# A minibinder interface on a Croceicoccus ChrR-like cupin

A loop tyrosine was the most distinctive residue of the site studied on the ChrR-like cupin domain-containing protein from Croceicoccus. It offered a 73-residue helical minibinder both a ring to pack against and a backbone to hydrogen bond with. All structures and binding effects described here were computed, and none was measured.

Target sequence: MSIDECLVPKEDRKWLQLAEGIDIQVLFSSNETGRWTVLIRGQKGASFARHKHYGAGEYYVVKGRMDYRMGSAVEGTYGYEPLGVVHEETTFTEYTELYFSNFGPVLFLDDDDNVISILDNYLLESLQNPEVPRG

Starting binder: QISEYEQSEAFLILYFEVRQEKRTPAGKEAFALLLKAMARSIGDREELREVVEEIIAGFSPEIQERILRRVFN

This is the structural model for those sequences.
């Protein structure tokens, strides 16, 4: 790995579309370690689909609110998502920005547990550089 | 018997190993098998090893040995 300590000023970051109503800014991504960190923004009414973490994830709600079937996370909430946990669909009930730090892939699942897409360091590389093939 | 943590950790390691080979025919086949395995629950360590071996069977012996060492050591 050739990545040293880095500073990622706000003005150097750009929003890249992840899904309808959901954008990300890449803060850190390493293909060598599988670690990646993003800011996520969700428009009111957008949803983050049901998914499984194959590495522990952490998030912090910078502003806004997102609701799960079983609860909610408002501004200032920290969440820890252990290795192997399935997180149910989350809806952004207002404009929301959150810090999201992960190790390994997040697998988005359909109702039959088929993998429909993967969010990880490799996807982030492709989003930042459209000429890099996905997958 | 293995825990959810143990099997998830094994699959995480395997995920990164298989992704290194993703552009080869063997790597593409292994990746498809891996995704199916990751969506299910494995009951014990012997079953996990059999699944991993099946996923990597198309790789060279050298790559298979490297992967097994990393996943199970």
């Amino acid at each position: 790995m050739s990545i040293d300590e880095c500073l990622v000023p706000k003005e150097d970051r750009k929003w890249l579309q992840l899904a309808e109503g959901i954008d990300i800014q890449v803060l850190f991504s390493s293909n060598e370690t599988g670690r990646w960190t993003v800011l996520i923004r969700g428009q009111k009414g957008a949803s983050f689909a049901r998914h499984k973490h194959y590495g522990a994830g952490e998030y912090y709600v910078v502003k806004g609110r997102m609701d799960y079937r079983m609860g909610s996370a408002v501004e200032g909430t920290y969440g820890y998502e252990p290795l192997g946990v399935v997180h149910e669909e989350t809806t952004f009930t207002e404009y929301t920005e959150l810090y999201f730090s992960n190790f390994g892939p997040v697998l988005f699942l359909d109702d039959d547990d088929n993998v429909i897409s993967i969010l990880d360091n490799y996807l982030l590389e492709s989003l930042q550089n459209p000429e890099v093939p996905r997958g | 018997q293995i825990s959810e943590y143990e099997q998830s950790e094994a699959f995480l390691i395997l995920y990164f190993e298989v992704r290194q080979e993703k552009r080869t025919p063997a790597g593409k086949e292994a990746f498809a098998l891996l995704l199916k395995a990751m969506a299910r629950s494995i009951g014990d360590r012997e079953e996990l090893r059999e699944v991993v071996e099946e996923i990597i069977a198309g790789f060279s012996p050298e790559i298979q040995e490297r992967i097994l060492r990393r996943v199970f050591n």

The tyrosine, target Y54, initially met S8, F11 and L12 of binder helix 1 and M38 of binder helix 2. Farther along helix 1, binder Y15 and R19 engaged target D120. Below, residues belong to the binder unless marked as the target's. Each variant was built on and compared with the baseline, the best design at that point.

## The edges of the interface and helix 3

Y5→I replaced a helix 1 tyrosine that rested against target L83. Swapped into the baseline, it did not appreciably alter predicted binding and was not kept. Isoleucine only grazed target L83, suggesting that close packing here contributed little.

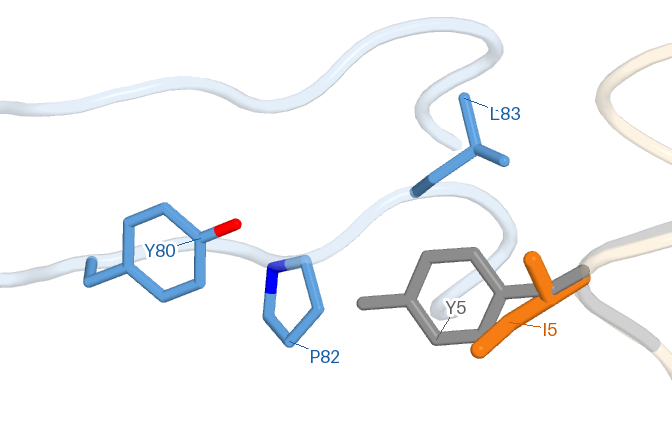
Y5→I beside target Y80, P82 and L83, with the old side chain in gray, the new one in orange and target residues in blue. Each close-up shows one of several predicted models, with close polar atoms joined by dashes; the text follows the consensus of the predictions, so the two can differ.

E47→D shortened an acidic side chain in helix 3 that had no stable contact with the target. It made for a better predicted binder and entered the baseline. D47 also stayed off the target, but R40 gained contacts with target D113 and N114, S41 hydrogen bonded to target K52, and R19 lost its salt bridge to target D120. The benefit was presumably indirect.

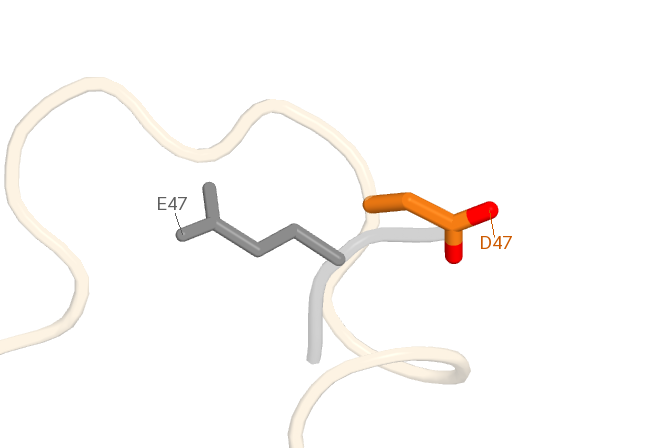
E47→D, with no target residue near enough to be drawn.

L12→A + A39→P changed a leucine lying against target Y54 and F103, and a loop alanine that skimmed target K52, L107, L109, D113 and V115. With both included, the binder was predicted to outbind the baseline, and both were carried forward. A12 still touched target Y54, while P39 settled against target D113 and V115. E9 now reached target L83, and F16 moved from target G34 and G104 to target E32 and T33. Proline may have stiffened the loop, or alanine eased the fit of helix 1, but neither was tested alone.

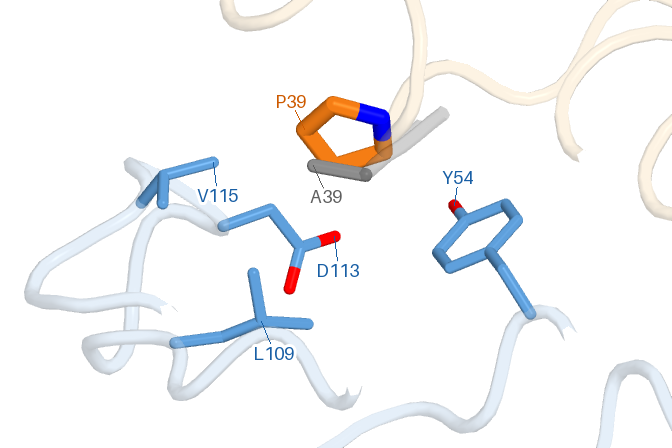
A39→P with target Y54, L109, D113 and V115.

K22→E reversed the charge of a loop lysine that touched target G135 and hydrogen bonded to its backbone. The replacement severely impaired predicted binding and was discarded. E22 held no lasting contact, and the binder shifted, separating S8 from target Y54. Because that glycine ends the modelled target chain, repulsion from its terminal carboxylate was a plausible cause.

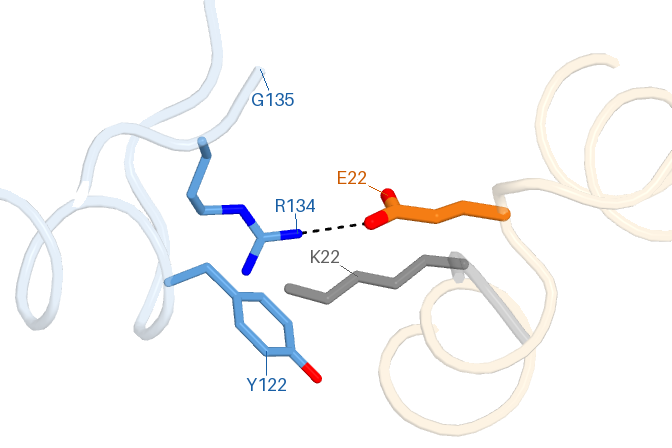
K22→E near target Y122, R134 and G135.

## The face against target Y54 and D120

S8→L + F11→M + M38→Y altered residues that all leaned on target Y54. S8 also hydrogen bonded to target K52, while M38 touched target L107 and made a backbone hydrogen bond with target Y54. The combination made for a far worse predicted binder and was dropped. It could not be placed reliably on the target, so crowding around the tyrosine remained only a possible explanation.

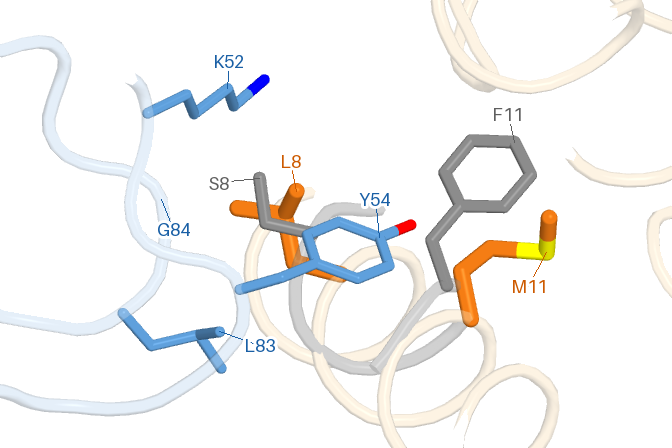
S8→L and F11→M with target K52, Y54, L83 and G84.

S8→Q + M38→N put amides in place of the serine at target K52 and Y54 and the methionine at target Y54 and L107. This variant was predicted to fall far short of the baseline and was set aside. In a shifted pose, Q8 reached target A56 and F103, while N38 had no stable partner. A short, polar asparagine probably could not reproduce methionine's hydrophobic packing, although Q8 may also have displaced the helix.

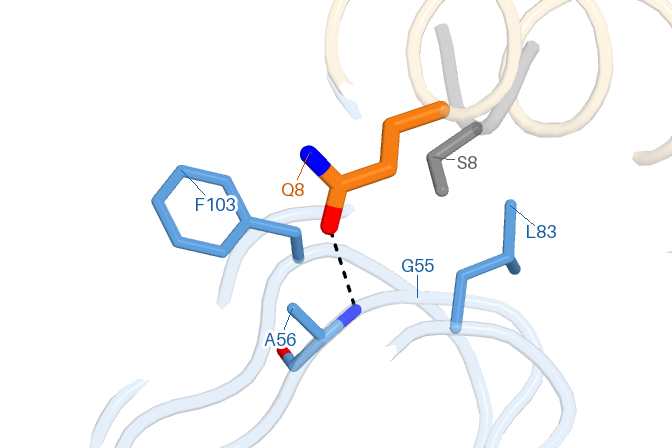
S8→Q, with the old binder laid onto the new pose, beside target G55, A56, L83 and F103.

A12→I + R19→I + F31→I replaced the alanine on target Y54, a helix 2 phenylalanine that brushed target I118, and an arginine that lay along target Y122 and, in this baseline, again paired with target D120. The replacements sharply weakened computed binding and were rejected. No dependable pose emerged. Isoleucine cannot form a salt bridge, and its branched shape may have fitted poorly at position 12.

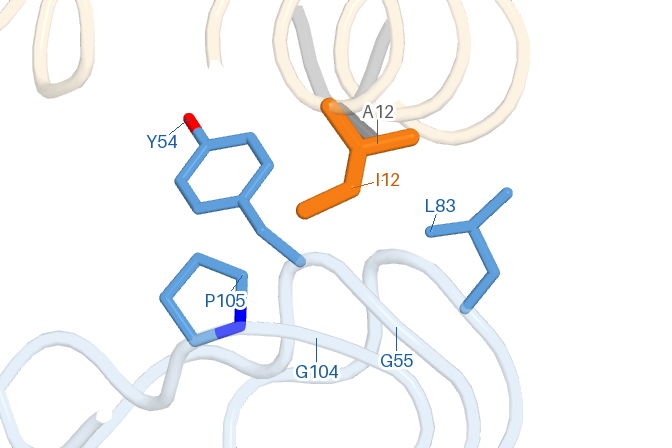
A12→I with target Y54, G55, L83, G104 and P105.

Y5→F + A12→Y removed a hydroxyl from the residue on target L83 and enlarged the one on target Y54. The pair yielded a much poorer predicted binder and was not retained. Both positions kept their partners, but K22 lost its hydrogen bond to target G135. These contacts did not explain so large a drop. Since position 5 had tolerated isoleucine, bulk at position 12 was the likelier cause.

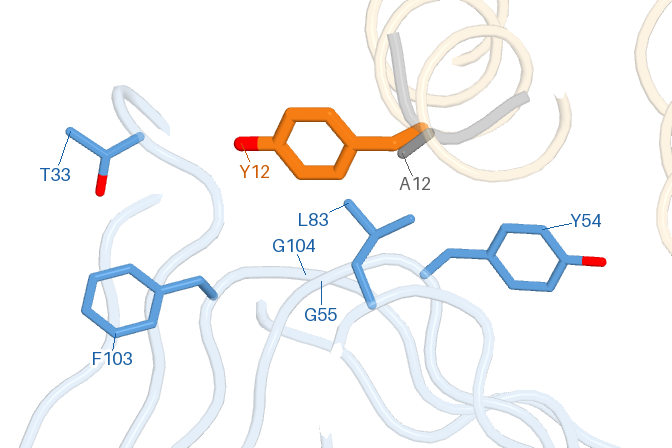
A12→Y with target T33, Y54, G55, L83, F103 and G104.

F11→M + R19→Y + M38→Q changed the ring on target Y54, the arginine at target D120 and Y122, and the methionine on target Y54 and L107. So modified, the binder was expected to underperform the baseline by a wide margin, and it was discarded. The pose shifted, although M11 stayed on target Y54. Y19 met target Y122 and G135 without a salt bridge, and Q38 merely brushed target K52. The loss of charge pairing and of hydrophobic packing may both have contributed.

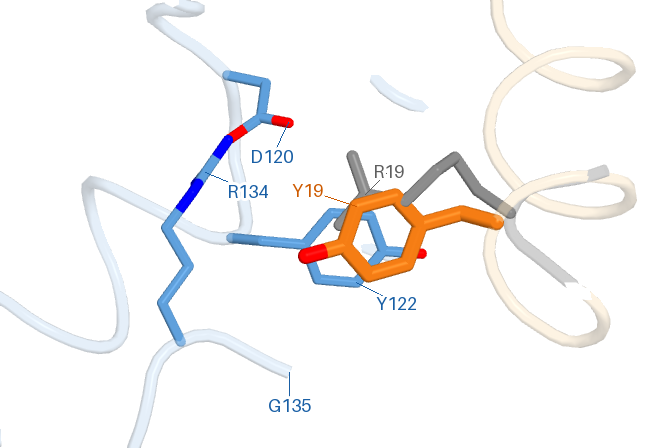
R19→Y with target D120, Y122, R134 and G135.

## Helix 1 and the connecting loops

K22→E + V51→T combined charge reversal at the lysine on target G135 with replacement of a helix 3 valine outside the interface. Together they greatly impaired predicted binding, and the baseline stood. Neither new residue held on to the target, and the binder adopted a different pose. K22→E alone had been comparably damaging, so little could be inferred about T51.

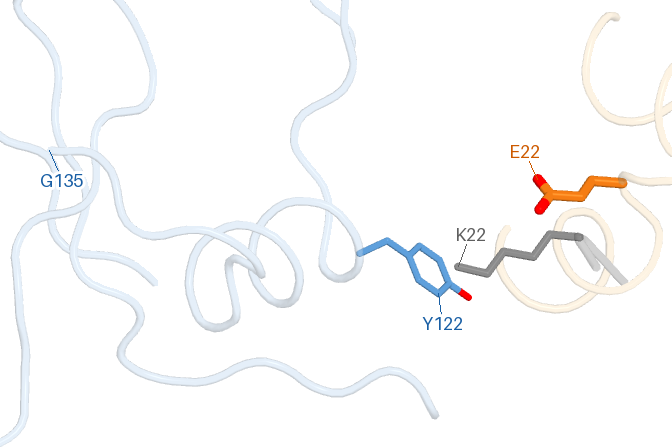
K22→E beside target Y122 and G135.

A12→V + F16→T + P39→D altered the alanine on target Y54, the phenylalanine on target E32 and T33, and the proline on target D113 and V115. The result was a far worse predicted binder, which was not kept. Its placement was too uncertain to assign contacts. Branching at position 12, loss of the ring at 16 or an acid near target D113 could each have been responsible.

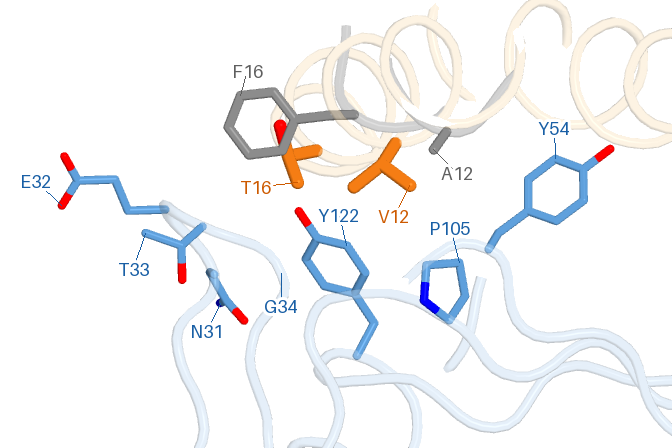
F16→T and A12→V with target N31, E32, T33, G34, Y54, P105 and Y122.

S8→D + F16→Y replaced the serine at target K52 and Y54 and the phenylalanine at target E32 and T33. With this pair, the binder was predicted to track the baseline closely, and it was not adopted. D8 formed a salt bridge with target K52 and touched target Y54 and G84. Y16 lay against target G34, G104, P105 and Y122 and hydrogen bonded to target N121. Losses may have offset these gains, as E4 gave up its own salt bridge to target K52 and P39 left target V115.

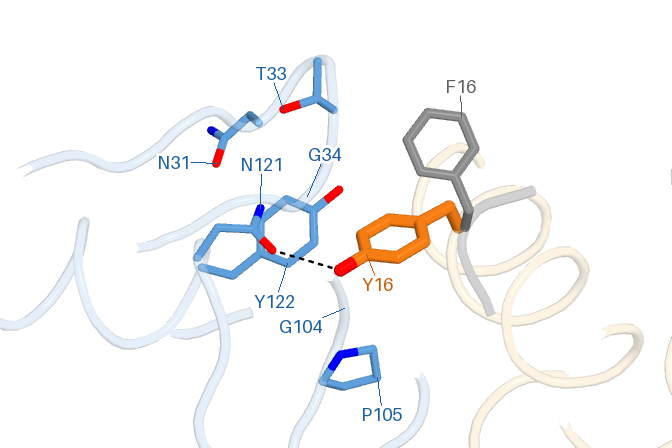
F16→Y with target N31, T33, G34, G104, P105, N121 and Y122.

E4→Y + A12→F + R19→Y put aromatic rings in place of the glutamate paired with target K52, the alanine on target Y54 and the arginine paired with target D120. The set strongly reduced modelled binding and was rejected. Y4 touched target G84, F12 met target Y54, F103 and G104, and Y19 rested on target Y122. Both salt bridges were gone, and S8 left target Y54, suggesting that the added bulk disturbed the fit without making up for the lost charge pairs.

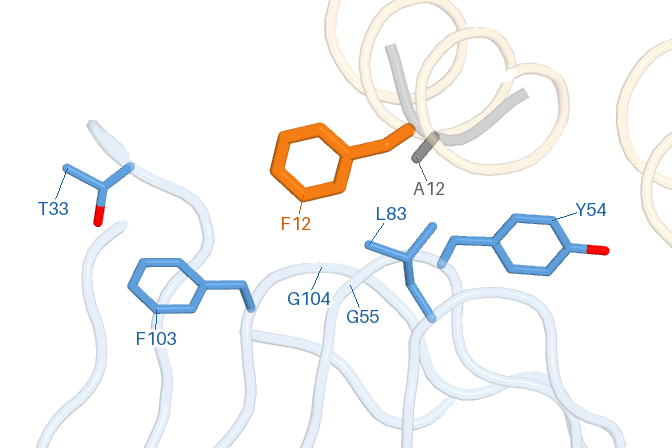
A12→F with target T33, Y54, G55, L83, F103 and G104.

## The periphery and the rim at target E32 and G135

R45→K exchanged basic residues at a helix 3 position with no persistent target contact. Predicted binding was essentially unchanged, and arginine was retained. Lysine likewise found no partner, as expected for a conservative replacement outside the interface.

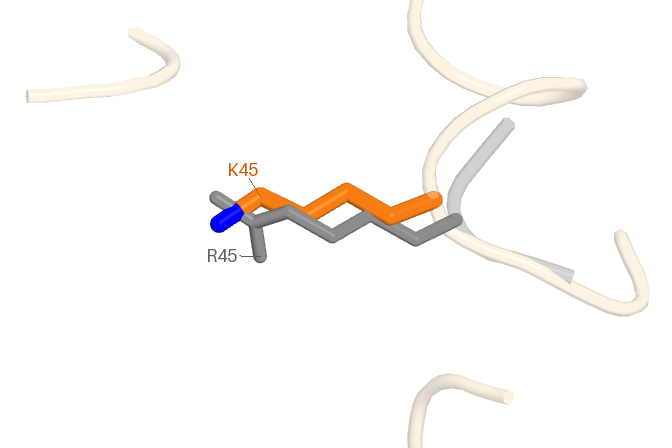
R45→K, with no target residue within drawing distance.

F16→R + G43→D + D44→S changed the ring on target E32 and T33 and two loop residues that did not engage the target. The variant was expected to bind much like the baseline and was not carried forward. R16 only skimmed target E32 and T33, while Y15 gained contact with target I118. An aromatic ring at position 16 therefore seemed dispensable, at least in this combination.

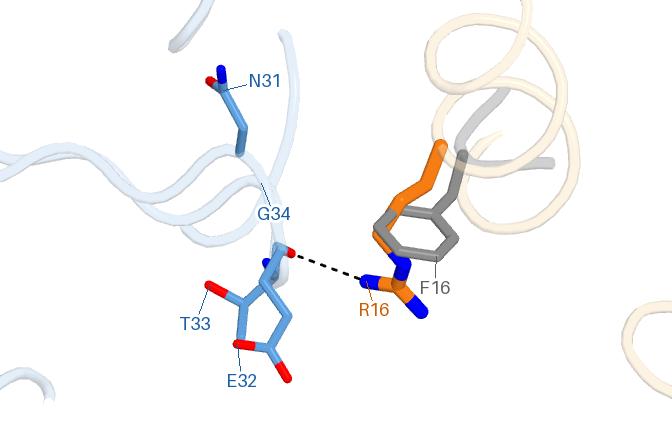
F16→R with target N31, E32, T33 and G34.

E9→G + K22→W removed a side chain lying on target L83 and replaced the lysine bonded to the backbone of target G135. Introduced into the baseline, the pair left predicted binding about the same and was not kept. G9 scarcely reached target L83, but S8 took up that contact. W22 rested on target G135 without the hydrogen bond, implying that neither this bond nor a positive charge was required.

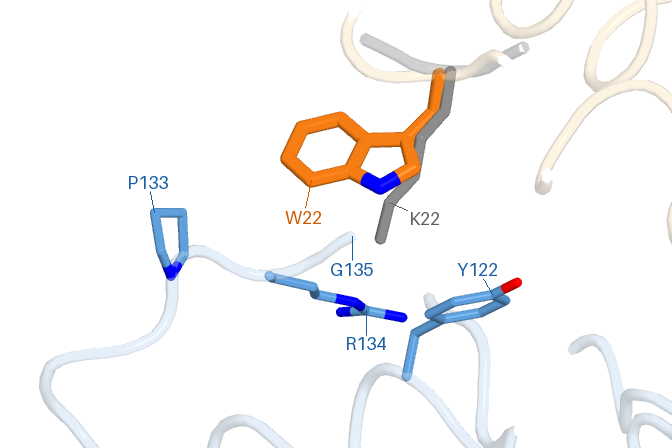
K22→W with target Y122, P133, R134 and G135.

## The flanks of helices 1 and 2

S8→D + K22→A + L35→V altered the serine at target K52 and Y54, the lysine at target G135 and a helix 2 leucine on target I118. The combination made for a better predicted binder and became the baseline. D8 took over the salt bridge to target K52 from E4 and touched target Y54 and G84, while A22 had no stable contact. V35 met target V115, and Y15 reached target I118. Because S8→D had brought no gain alongside F16→Y, repacking around V35 may have mattered, but no replacement was isolated. The tolerance of alanine suggested that the earlier harm from E22 came from its negative charge.

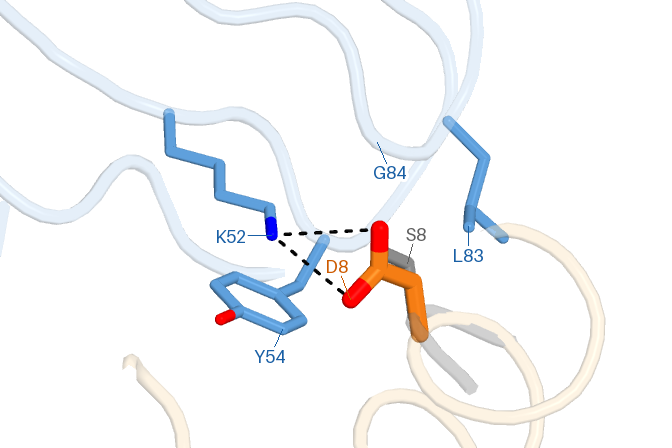
S8→D with target K52, Y54, L83 and G84.

E9→L + Q20→K replaced the glutamate on target L83 and a helix 1 glutamine hydrogen bonded to the backbone of target N31. With both present, the binder was predicted to stay level with the baseline, and neither was adopted. L9 remained on target L83, whereas K20 lost the hydrogen bond and only grazed target Y122. Either both effects were small or they cancelled.

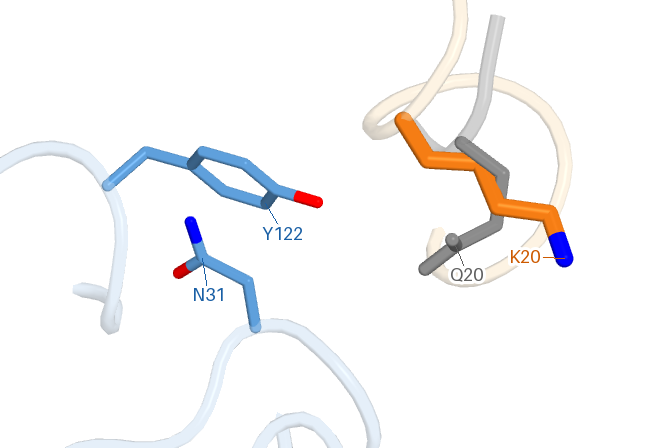
Q20→K with target N31 and Y122.

## The interface as a whole

The best design carried S8→D + L12→A + K22→A + L35→V + A39→P + E47→D. It was predicted to bind far better than the starting design, although its interface was modelled with only moderate confidence.

Final binder: QISEYEQDEAFAILYFEVRQEARTPAGKEAFALLVKAMPRSIGDREDLREVVEEIIAGFSPEIQERILRRVFN

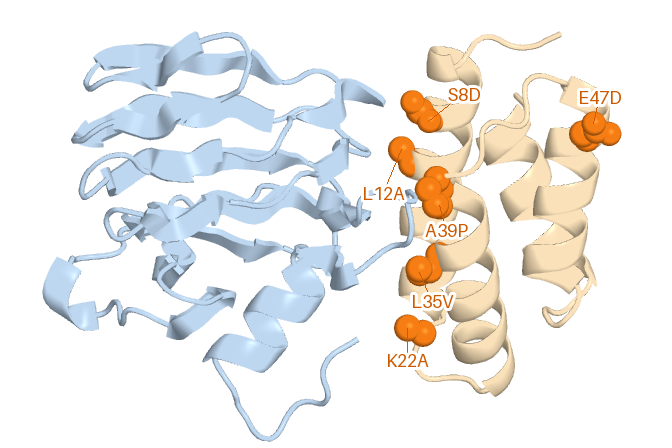
The final complex, with the target in pale blue, the binder in pale orange and side chains that differ from the start as orange spheres.

The predictions favored a binder that surrounded target Y54 with an aromatic residue at position 11, a small one at 12 and a flexible hydrophobic methionine at 38. Polar contacts flanked this core: a short side chain at 8, aspartate or serine, engaged target K52, while Y15 and R19 engaged target D120. Nonpolar F31, V35 and P39 covered target I118 and V115. Aspartate was preferred to glutamate at 47 despite making no direct contact, and positions 5, 9, 16, 20 and 45 accepted at least some variation.

The predictions disfavored glutamate at position 22, as well as every combination that enlarged A12 or replaced R19 or M38. Only the glutamate was tested alone, so the other cautions rested on patterns recurring across variants with several replacements.